Substitutions in a minibinder against KdsC

The target, 3-deoxy-D-manno-octulosonate 8-phosphate phosphatase KdsC: MSVNDLPADIHERAARVRLAVFDVDGVLTDGRLWFAEDGRELKAFYVHDGLGLKRLLANGIEVAIITSRISHLVTERMAELGVAHVYQGQEHKLACFEKLCHALKLDPTQACYTGDDLPDLPVMRQVGLSIAVANAHPWVSEHAHWRTERAGGAGAVREVCDLLLRAQGKAEAELKNYL

The starting minibinder, 94 residues long: EEKFVIRQYAIKIKNEEQFEEAKEAIEYAYEEIEEEEEELKKELTLYIEEDEENGKKYFVVNFEVKDPKEFGKVARKVIKEILEVLEEIIKKVQ

A model of the two together, with the target as the first chain:
């Protein structure tokens, strides 16, 4: 709940983040795959996560999506939120992450990665702040720096966004814009 | 002048025939859109490449911009329309 309850090392890691990277399924969603009878895929995104991502962008923290699946719903949602860096069909997420860091001229210690399952581990082991969502596989959680209280699709991403803004001294100013 | 890949779609393929067929479909669709939107050439570059990793082949569609912050309404519309073509390609290669 309060940033004051964070371990000092987590606060220090979050303070250095200039790039926040997220998986989609199980992170921005609850991990369920929904298919209509006509074969169309459905995805349910959580609106609180959307505002959180917009607030990261507004505060100069880059946001990127790396996902192994391809979905026009992801493309449309991220475009709606103003998230420019969206990489889909990525079977080997680490290679994608490394290219992104190079293009942005960032060291991996300046990145945060939030994941839920084993394909996320190669990136999570390289970043300055690795986060497992509450519903993550236990092996992923065991190798993460921090774990959210909320599950994917139920506010985990918003919790990460709030963590970063608070660690960087920007949460109070954001709240004041709405008071 | 440096460009940034802001959208990338990597689709697993089996052979060169699938690559060439997919490439032709995407290039045709993009050319039609460019004819309608002259300003598109200034904002967005589409390029297609073949990539191979761990013995698997990929058809990779890249969308590049000069400045990620200048992502405009026209670019979003074009990307959405090209994705409809991509969905048909994905159905064929599966």
């Amino acid at each position: 709940m309060s940033v004051n309850d964070l371990p000092a090392d987590i606060h220090e890691r979050a303070a250095r983040v200039r790039l926040a990277v997220f998986d989609v399924d199980g992170v921005l969603t609850d991990g369920r795959l929904w298919f209509a009878e006509d074969g169309r895929e459905l995805k349910a995104f959580y609106v609180h996560d959307g505002l959180g991502l917009k607030r990261l962008l507004a505060n100069g923290i880059e946001v990127a999506i790396i996902t192994s699946r391809i979905s026009h719903l992801v493309t449309e949602r991220m475009a709606e939120l103003g998230v420019a860096h969206v990489y889909q069909g990525q079977e080997h997420k680490l290679a994608c992450f490394e290219k992104l860091c190079h293009a942005l001229k960032l060291d991996p210690t300046q990145a945060c990665y939030t994941g839920d399952d084993l394909p996320d581990l190669p990136v999570m082991r390289q970043v300055g702040l690795s986060i497992a969502v509450a519903n993550a596989h236990p092996w992923v959680s065991e190798h993460a720096h921090w774990r959210t209280e909320r599950a994917g699709g139920a506010g985990a991403v918003r919790e990460v966004c709030d963590l970063l803004l608070r660690a960087q001294g920007k949460a109070e100013a954001e709240l004041k814009n709405y008071l | 002048e440096e460009k940034f890949v802001i959208r990338q779609y990597a689709i697993k393929i089996k052979n060169e025939e699938q690559f060439e067929e997919a490439k032709e479909a995407i290039e045709y669709a993009y050319e039609e859109i460019e004819e309608e939107e002259e300003e598109l050439k200034k904002e967005l570059t589409l390029y297609i490449e073949e990539d191979e990793e761990n013995g698997k082949k990929y058809f990779v569609v890249n969308f590049e911009v000069k400045d990620p912050k200048e992502f405009g309404k026209v670019a979003r519309k074009v990307i959405k329309e090209i994705l409809e073509v991509l969905e048909e390609i994905i159905k064929k290669v599966q």

The site centres on a target strand running from H85 to Q88, with loop residues V83 and A84 before it and G89 to H92 after it. Nearby lie target I70 and a helix bearing H72, T75, E76 and A79. The binder pairs its first strand with the target strand and sets its third helix against the target helix.

All structures and binding outcomes here are computed, and none is measured. Each variant is compared with the parent, the best design up to that point.

We begin with N54→H, in a binder loop where the asparagine only grazes target H92. With this substitution, the binder is predicted to hold the target more firmly. The histidine packs against H92 and hydrogen bonds to it, probably because its ring offers more surface while remaining polar. Although binder E2 loses a salt bridge to target K105, this variant becomes the parent.

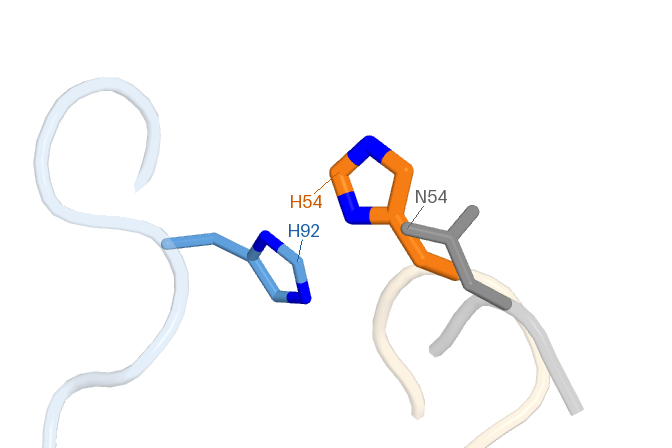
N54→H beside target H92, with the old side chain in gray, the new one in orange and target residues in blue. Throughout, dashed lines are the polar contacts of just the one model drawn; the text counts only contacts that most of the models share.

K56→Y, on the binder's third strand, replaces a lysine that forms a salt bridge with target E91. Should it be made, recognition of the target is expected to deteriorate. The tyrosine hardly reaches E91, and binder E53 loses its packing on target H92. New contacts elsewhere apparently cannot make up for the missing charge pair, so K56 stays.

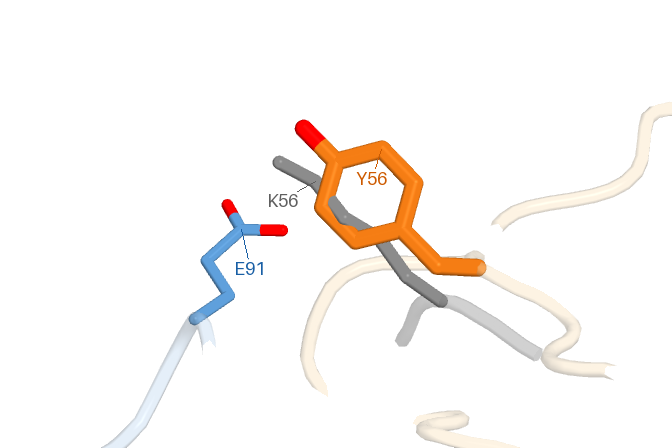
K56→Y with target E91.

R7→Q alters the first strand, where the arginine packs on target V86 and hydrogen bonds to the backbone of V83 and A84. Introduced into this binder, it is a large predicted setback for binding. Glutamine keeps the contacts with A84 and V86 but loses V83. Arginine's length and many hydrogen-bond donors probably let it engage more of this target loop.

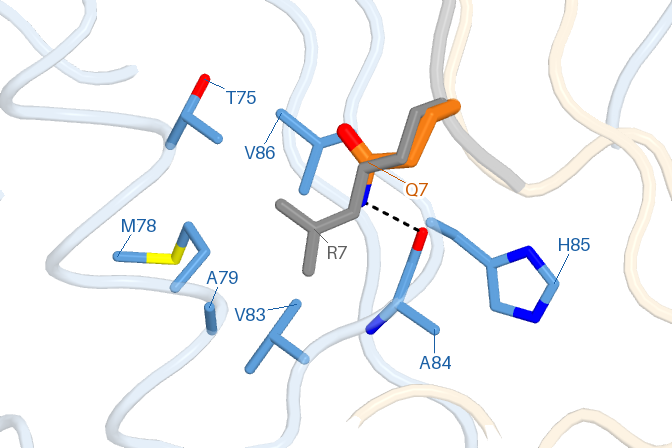
R7→Q among target T75, M78, A79 and V83 to V86.

Next door is I6→L. The isoleucine packs on target A84 and pairs with the backbone of V86. Against the parent, this variant likely loses on binding, and by a wide margin. Leucine makes the same contacts, while binder H54 loses its hydrogen bond to target H92. The contacts do not readily explain so large an effect.

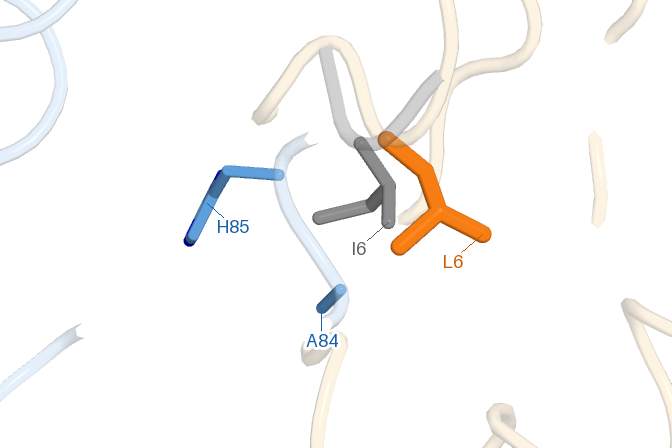
I6→L near target A84 and H85.

One variant combines E2→N, Q8→R, I11→Y and F71→M. In the parent, E2 has no steady contact, I11 grazes target I70 and F71 grazes target A79. Q8 pairs with the backbone of target V86 and Q88, packs on Y87 and hydrogen bonds to Q90. With these substitutions, the modelled binder holds the target less firmly. Y11 now packs on I70, but neither N2 nor M71 makes steady contact. R8 keeps the glutamine's contacts while bringing a positive charge close to target K99. Repulsion may contribute, though no substitution can be singled out.

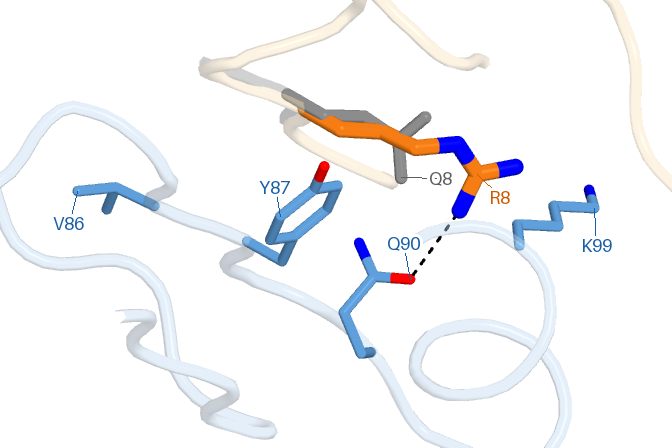
Q8→R with target V86, Y87, Q90 and K99.

I6→H returns to the isoleucine that rests on target A84 and pairs with V86. Should this substitution be made, predicted recognition improves. The histidine pairs with the backbone of both A84 and V86, and it packs on target Y87 and hydrogen bonds to it. Binder V5 trades its own bond to Y87 for packing on A84, and the third helix loses some packing. A polar ring seems to suit Y87 in a way that isoleucine and leucine cannot. H6 is carried forward.

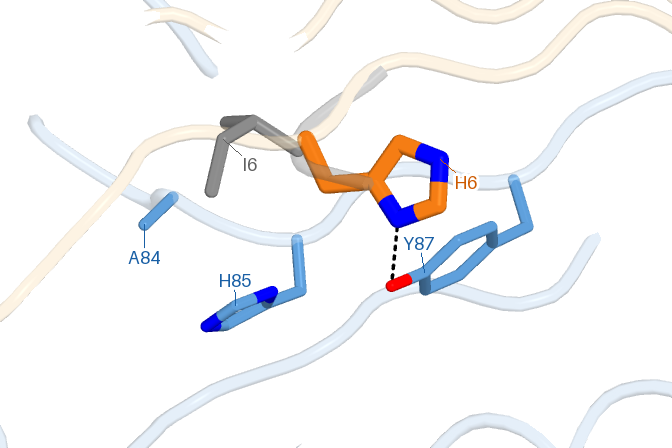
I6→H with target A84, H85 and Y87.

Now take Y9→K, A10→R, K56→R and Y58→F together. Binder Y9 packs on target I70 and Q88 and hydrogen bonds to T75, while A10 pairs with the backbone of Q88 and packs on G89. K56 and Y58 both engage target E91, by a salt bridge and a hydrogen bond respectively. Introduced together, they are a severe setback for computed binding. No reliable bound arrangement emerges, so new contacts cannot be read. Losing the tyrosine hydroxyls and crowding position 10 are both plausible causes.

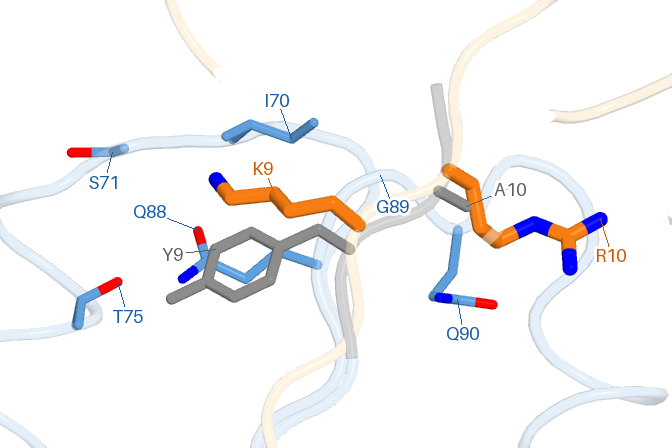
A10→R and Y9→K, superimposed on the parent's pose, with target I70, S71, T75 and Q88 to Q90.

D67→L changes a binder loop residue with no steady target contact. Against the parent, it likely loses heavily on binding. Leucine makes no steady contact either. Elsewhere, binder F4, I11 and D51 lose their contacts with target H85, I70 and K99, while the third helix gains some. The effect looks indirect, perhaps because aspartate helps shape its loop.

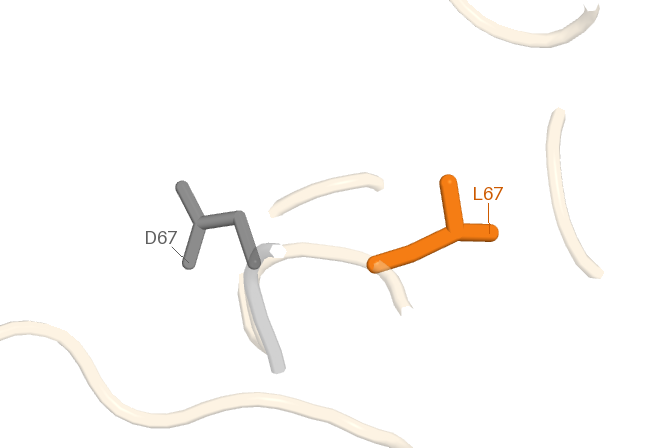
D67→L, with the parent superimposed on the variant's pose and no target residue near enough to draw.

I11→V shortens a first-strand side chain that packs on target I70. With valine here, the binder is predicted to hold the target less firmly. The smaller residue only brushes I70, which suggests that this hydrophobic contact needs the extra reach.

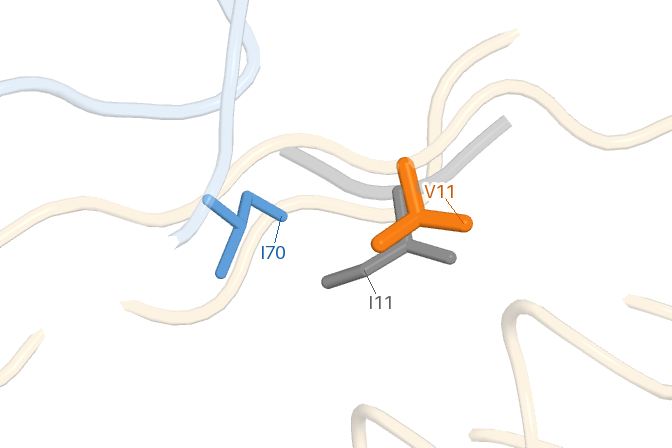
I11→V beside target I70.

Another variant joins F4→Y, A10→W, I11→V and E53→W. The original residues pack on target H85, G89, I70 and H92 respectively, and A10 also pairs with Q88. Should all four be made, recognition is expected to deteriorate sharply. The prediction settles on no dependable complex. Valine 11 is already unfavorable alone, and tryptophan may be too bulky at position 10, but the blame cannot be divided.

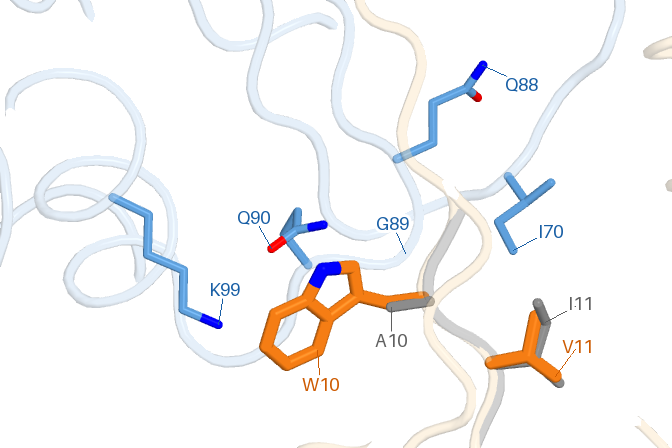
A10→W and I11→V with target I70, Q88 to Q90 and K99.

Y58→K replaces a third-strand tyrosine that packs on target E91 and hydrogen bonds to it. Introduced into the parent, it is a predicted setback for binding. Lysine forms a salt bridge with E91, but the ring's packing is gone, as is the salt bridge from binder D51 to target K99. An opposite charge is apparently no substitute for a residue that both packs and hydrogen bonds.

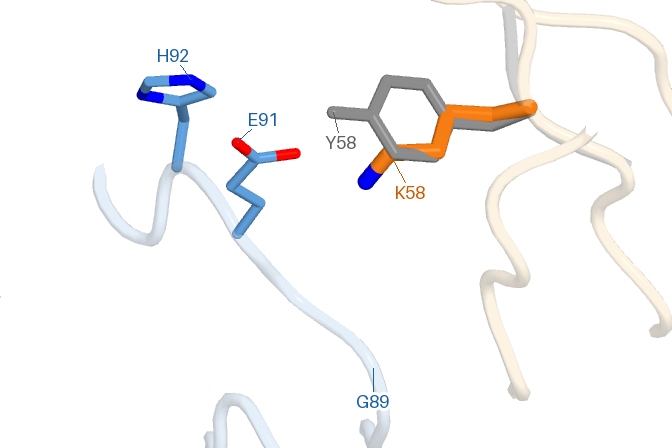
Y58→K with target G89, E91 and H92.

A10→T alters only the alanine that pairs with target Q88 and lies against G89. Against the parent, it likely loses badly on binding. No trustworthy pose is found. Threonine ordinarily suits strands, so the likelier problem is a lack of room beside the target backbone.

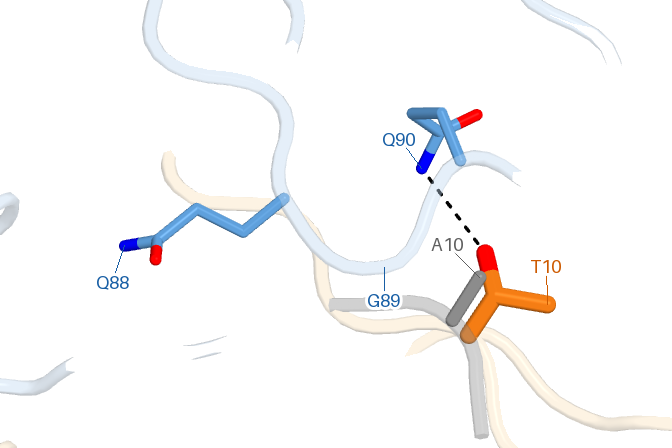
A10→T near target Q88, G89 and Q90.

A10→I puts a hydrophobic branched residue in place of that same alanine, next to target Q88 and G89. With it, the binder is expected to hold the target far less firmly. Again the pose is uncertain. Since polar and nonpolar replacements fare alike, size and shape probably matter more here than polarity.

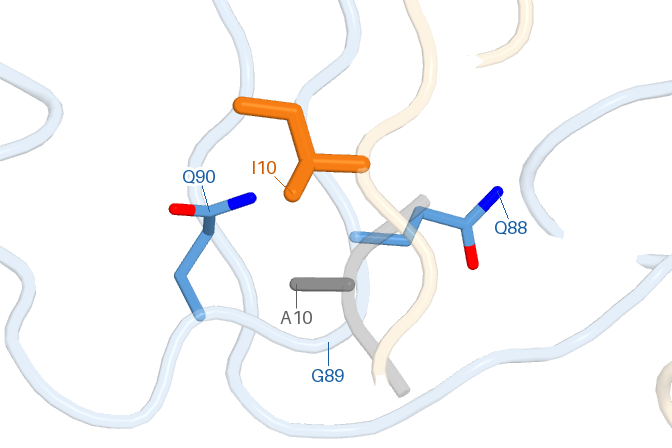
A10→I near target Q88, G89 and Q90.

Consider K3→R, I26→V, E53→I and K80→R together. Binder K3 grazes target E62 and E53 packs on target H92, while I26 in the first helix and K80 in the third have no steady contact. Should these be made, predicted recognition improves. R3 forms a salt bridge with E62, I53 still packs on H92, and V26 stays out of the interface. R80 forms a salt bridge with target E76 and both packs on and hydrogen bonds to H72. Binder R76 and L83 gain packing on the target helix, although H54 lets go of H92 and I11 loosens from I70. The arginines' reach may explain the gain, but neither is tested alone. All four substitutions enter the parent.

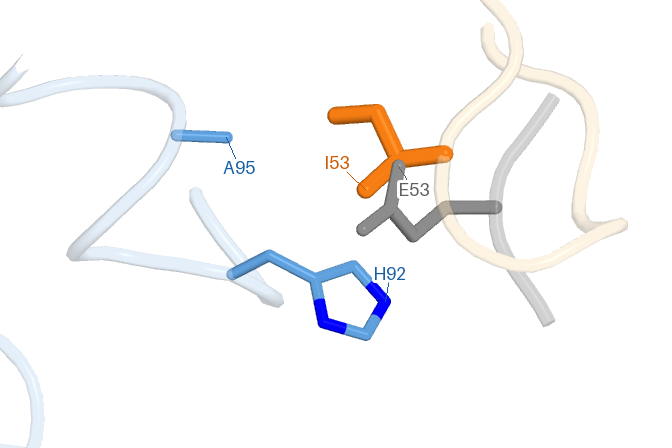
E53→I with target H92 and A95.

D67→L is tried in this new parent, where the aspartate still has no steady target contact. Here too it is a major setback for modelled binding. Leucine stays clear of the target, while binder Y58 loses target H92 and binder F71 loses target A79, despite gains elsewhere. The repeated result supports a structural role for D67, though the contacts do not reveal one.

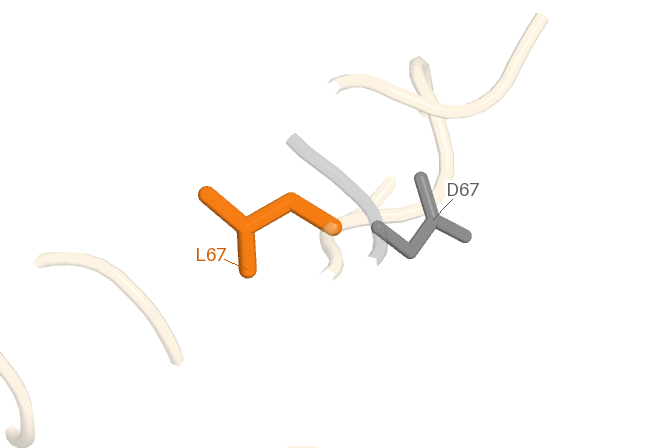
D67→L, with no target residue close enough to show.

A10→L, I11→L, I53→Q and R76→K come as a set. In the parent, A10 pairs with target Q88, I11 grazes I70, I53 packs on H92 and R76 packs on A79. Against the parent, the set likely loses on binding by a large margin. L10 keeps the pairing and packs on target Q90, L11 packs on I70, and Q53 still meets H92. K76 loses A79, however, and binder Y58 loses H92. Leucine can thus be accommodated at position 10 in the model, perhaps at a cost, but its effect is not isolated.

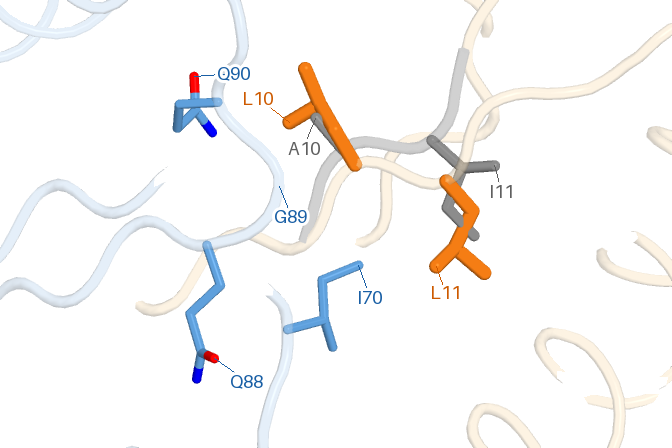
A10→L and I11→L with target I70 and Q88 to Q90.

E88→K reverses a charge on the binder's third helix, at a position with no steady target contact. With it, the binder is predicted to hold the target about as firmly. The lysine finds no steady partner, and small gains and losses elsewhere appear to balance. The parent is kept.

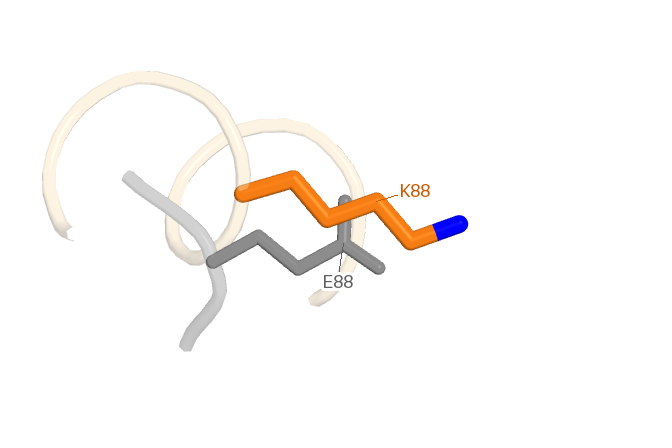
E88→K, with no target residue within drawing distance.

The best design overall carries K3→R, I6→H, I26→V, E53→I, N54→H and K80→R. Its interface is modelled with confidence, and its predicted binding is far better than that of the starting design.

Its sequence: EERFVHRQYAIKIKNEEQFEEAKEAVEYAYEEIEEEEEELKKELTLYIEEDEIHGKKYFVVNFEVKDPKEFGKVARKVIREILEVLEEIIKKVQ

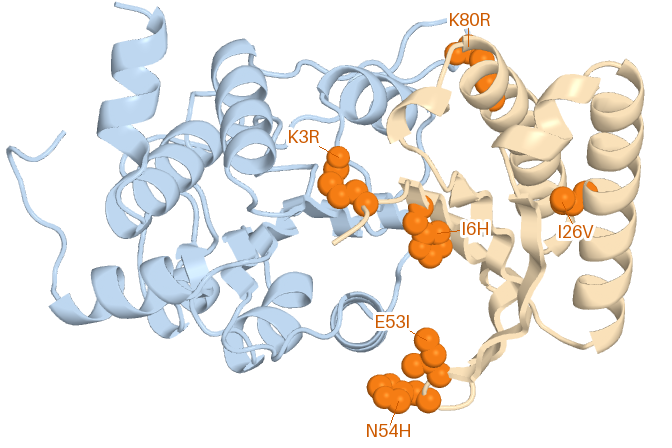
The final complex, with the target in pale blue, the binder in pale orange and side chains that differ from the start as orange spheres.

The predictions favor a binder whose positions 6 to 10 form a strand paired with the target backbone from A84 to Q88. Along it, they favor histidine at 6 against target Y87, arginine at 7 for the backbone of V83 and A84, and a small alanine at 10. The best design also keeps Q8 beside target Q90 and Y9 against target I70, T75 and Q88. Isoleucine is preferred to valine at 11.

Around the strand, the predictions favor tyrosine at 58 for target E91 and H92, and lysine over tyrosine at 56. Histidine at 54 helps when introduced, though its contact with H92 does not persist. Arginines at 3 and 80, facing target E62 and E76, are favored as part of a group. The changes to avoid are enlarging A10, shortening R7, putting leucine at 6 or 67, and possibly placing a positive charge at 8, near target K99.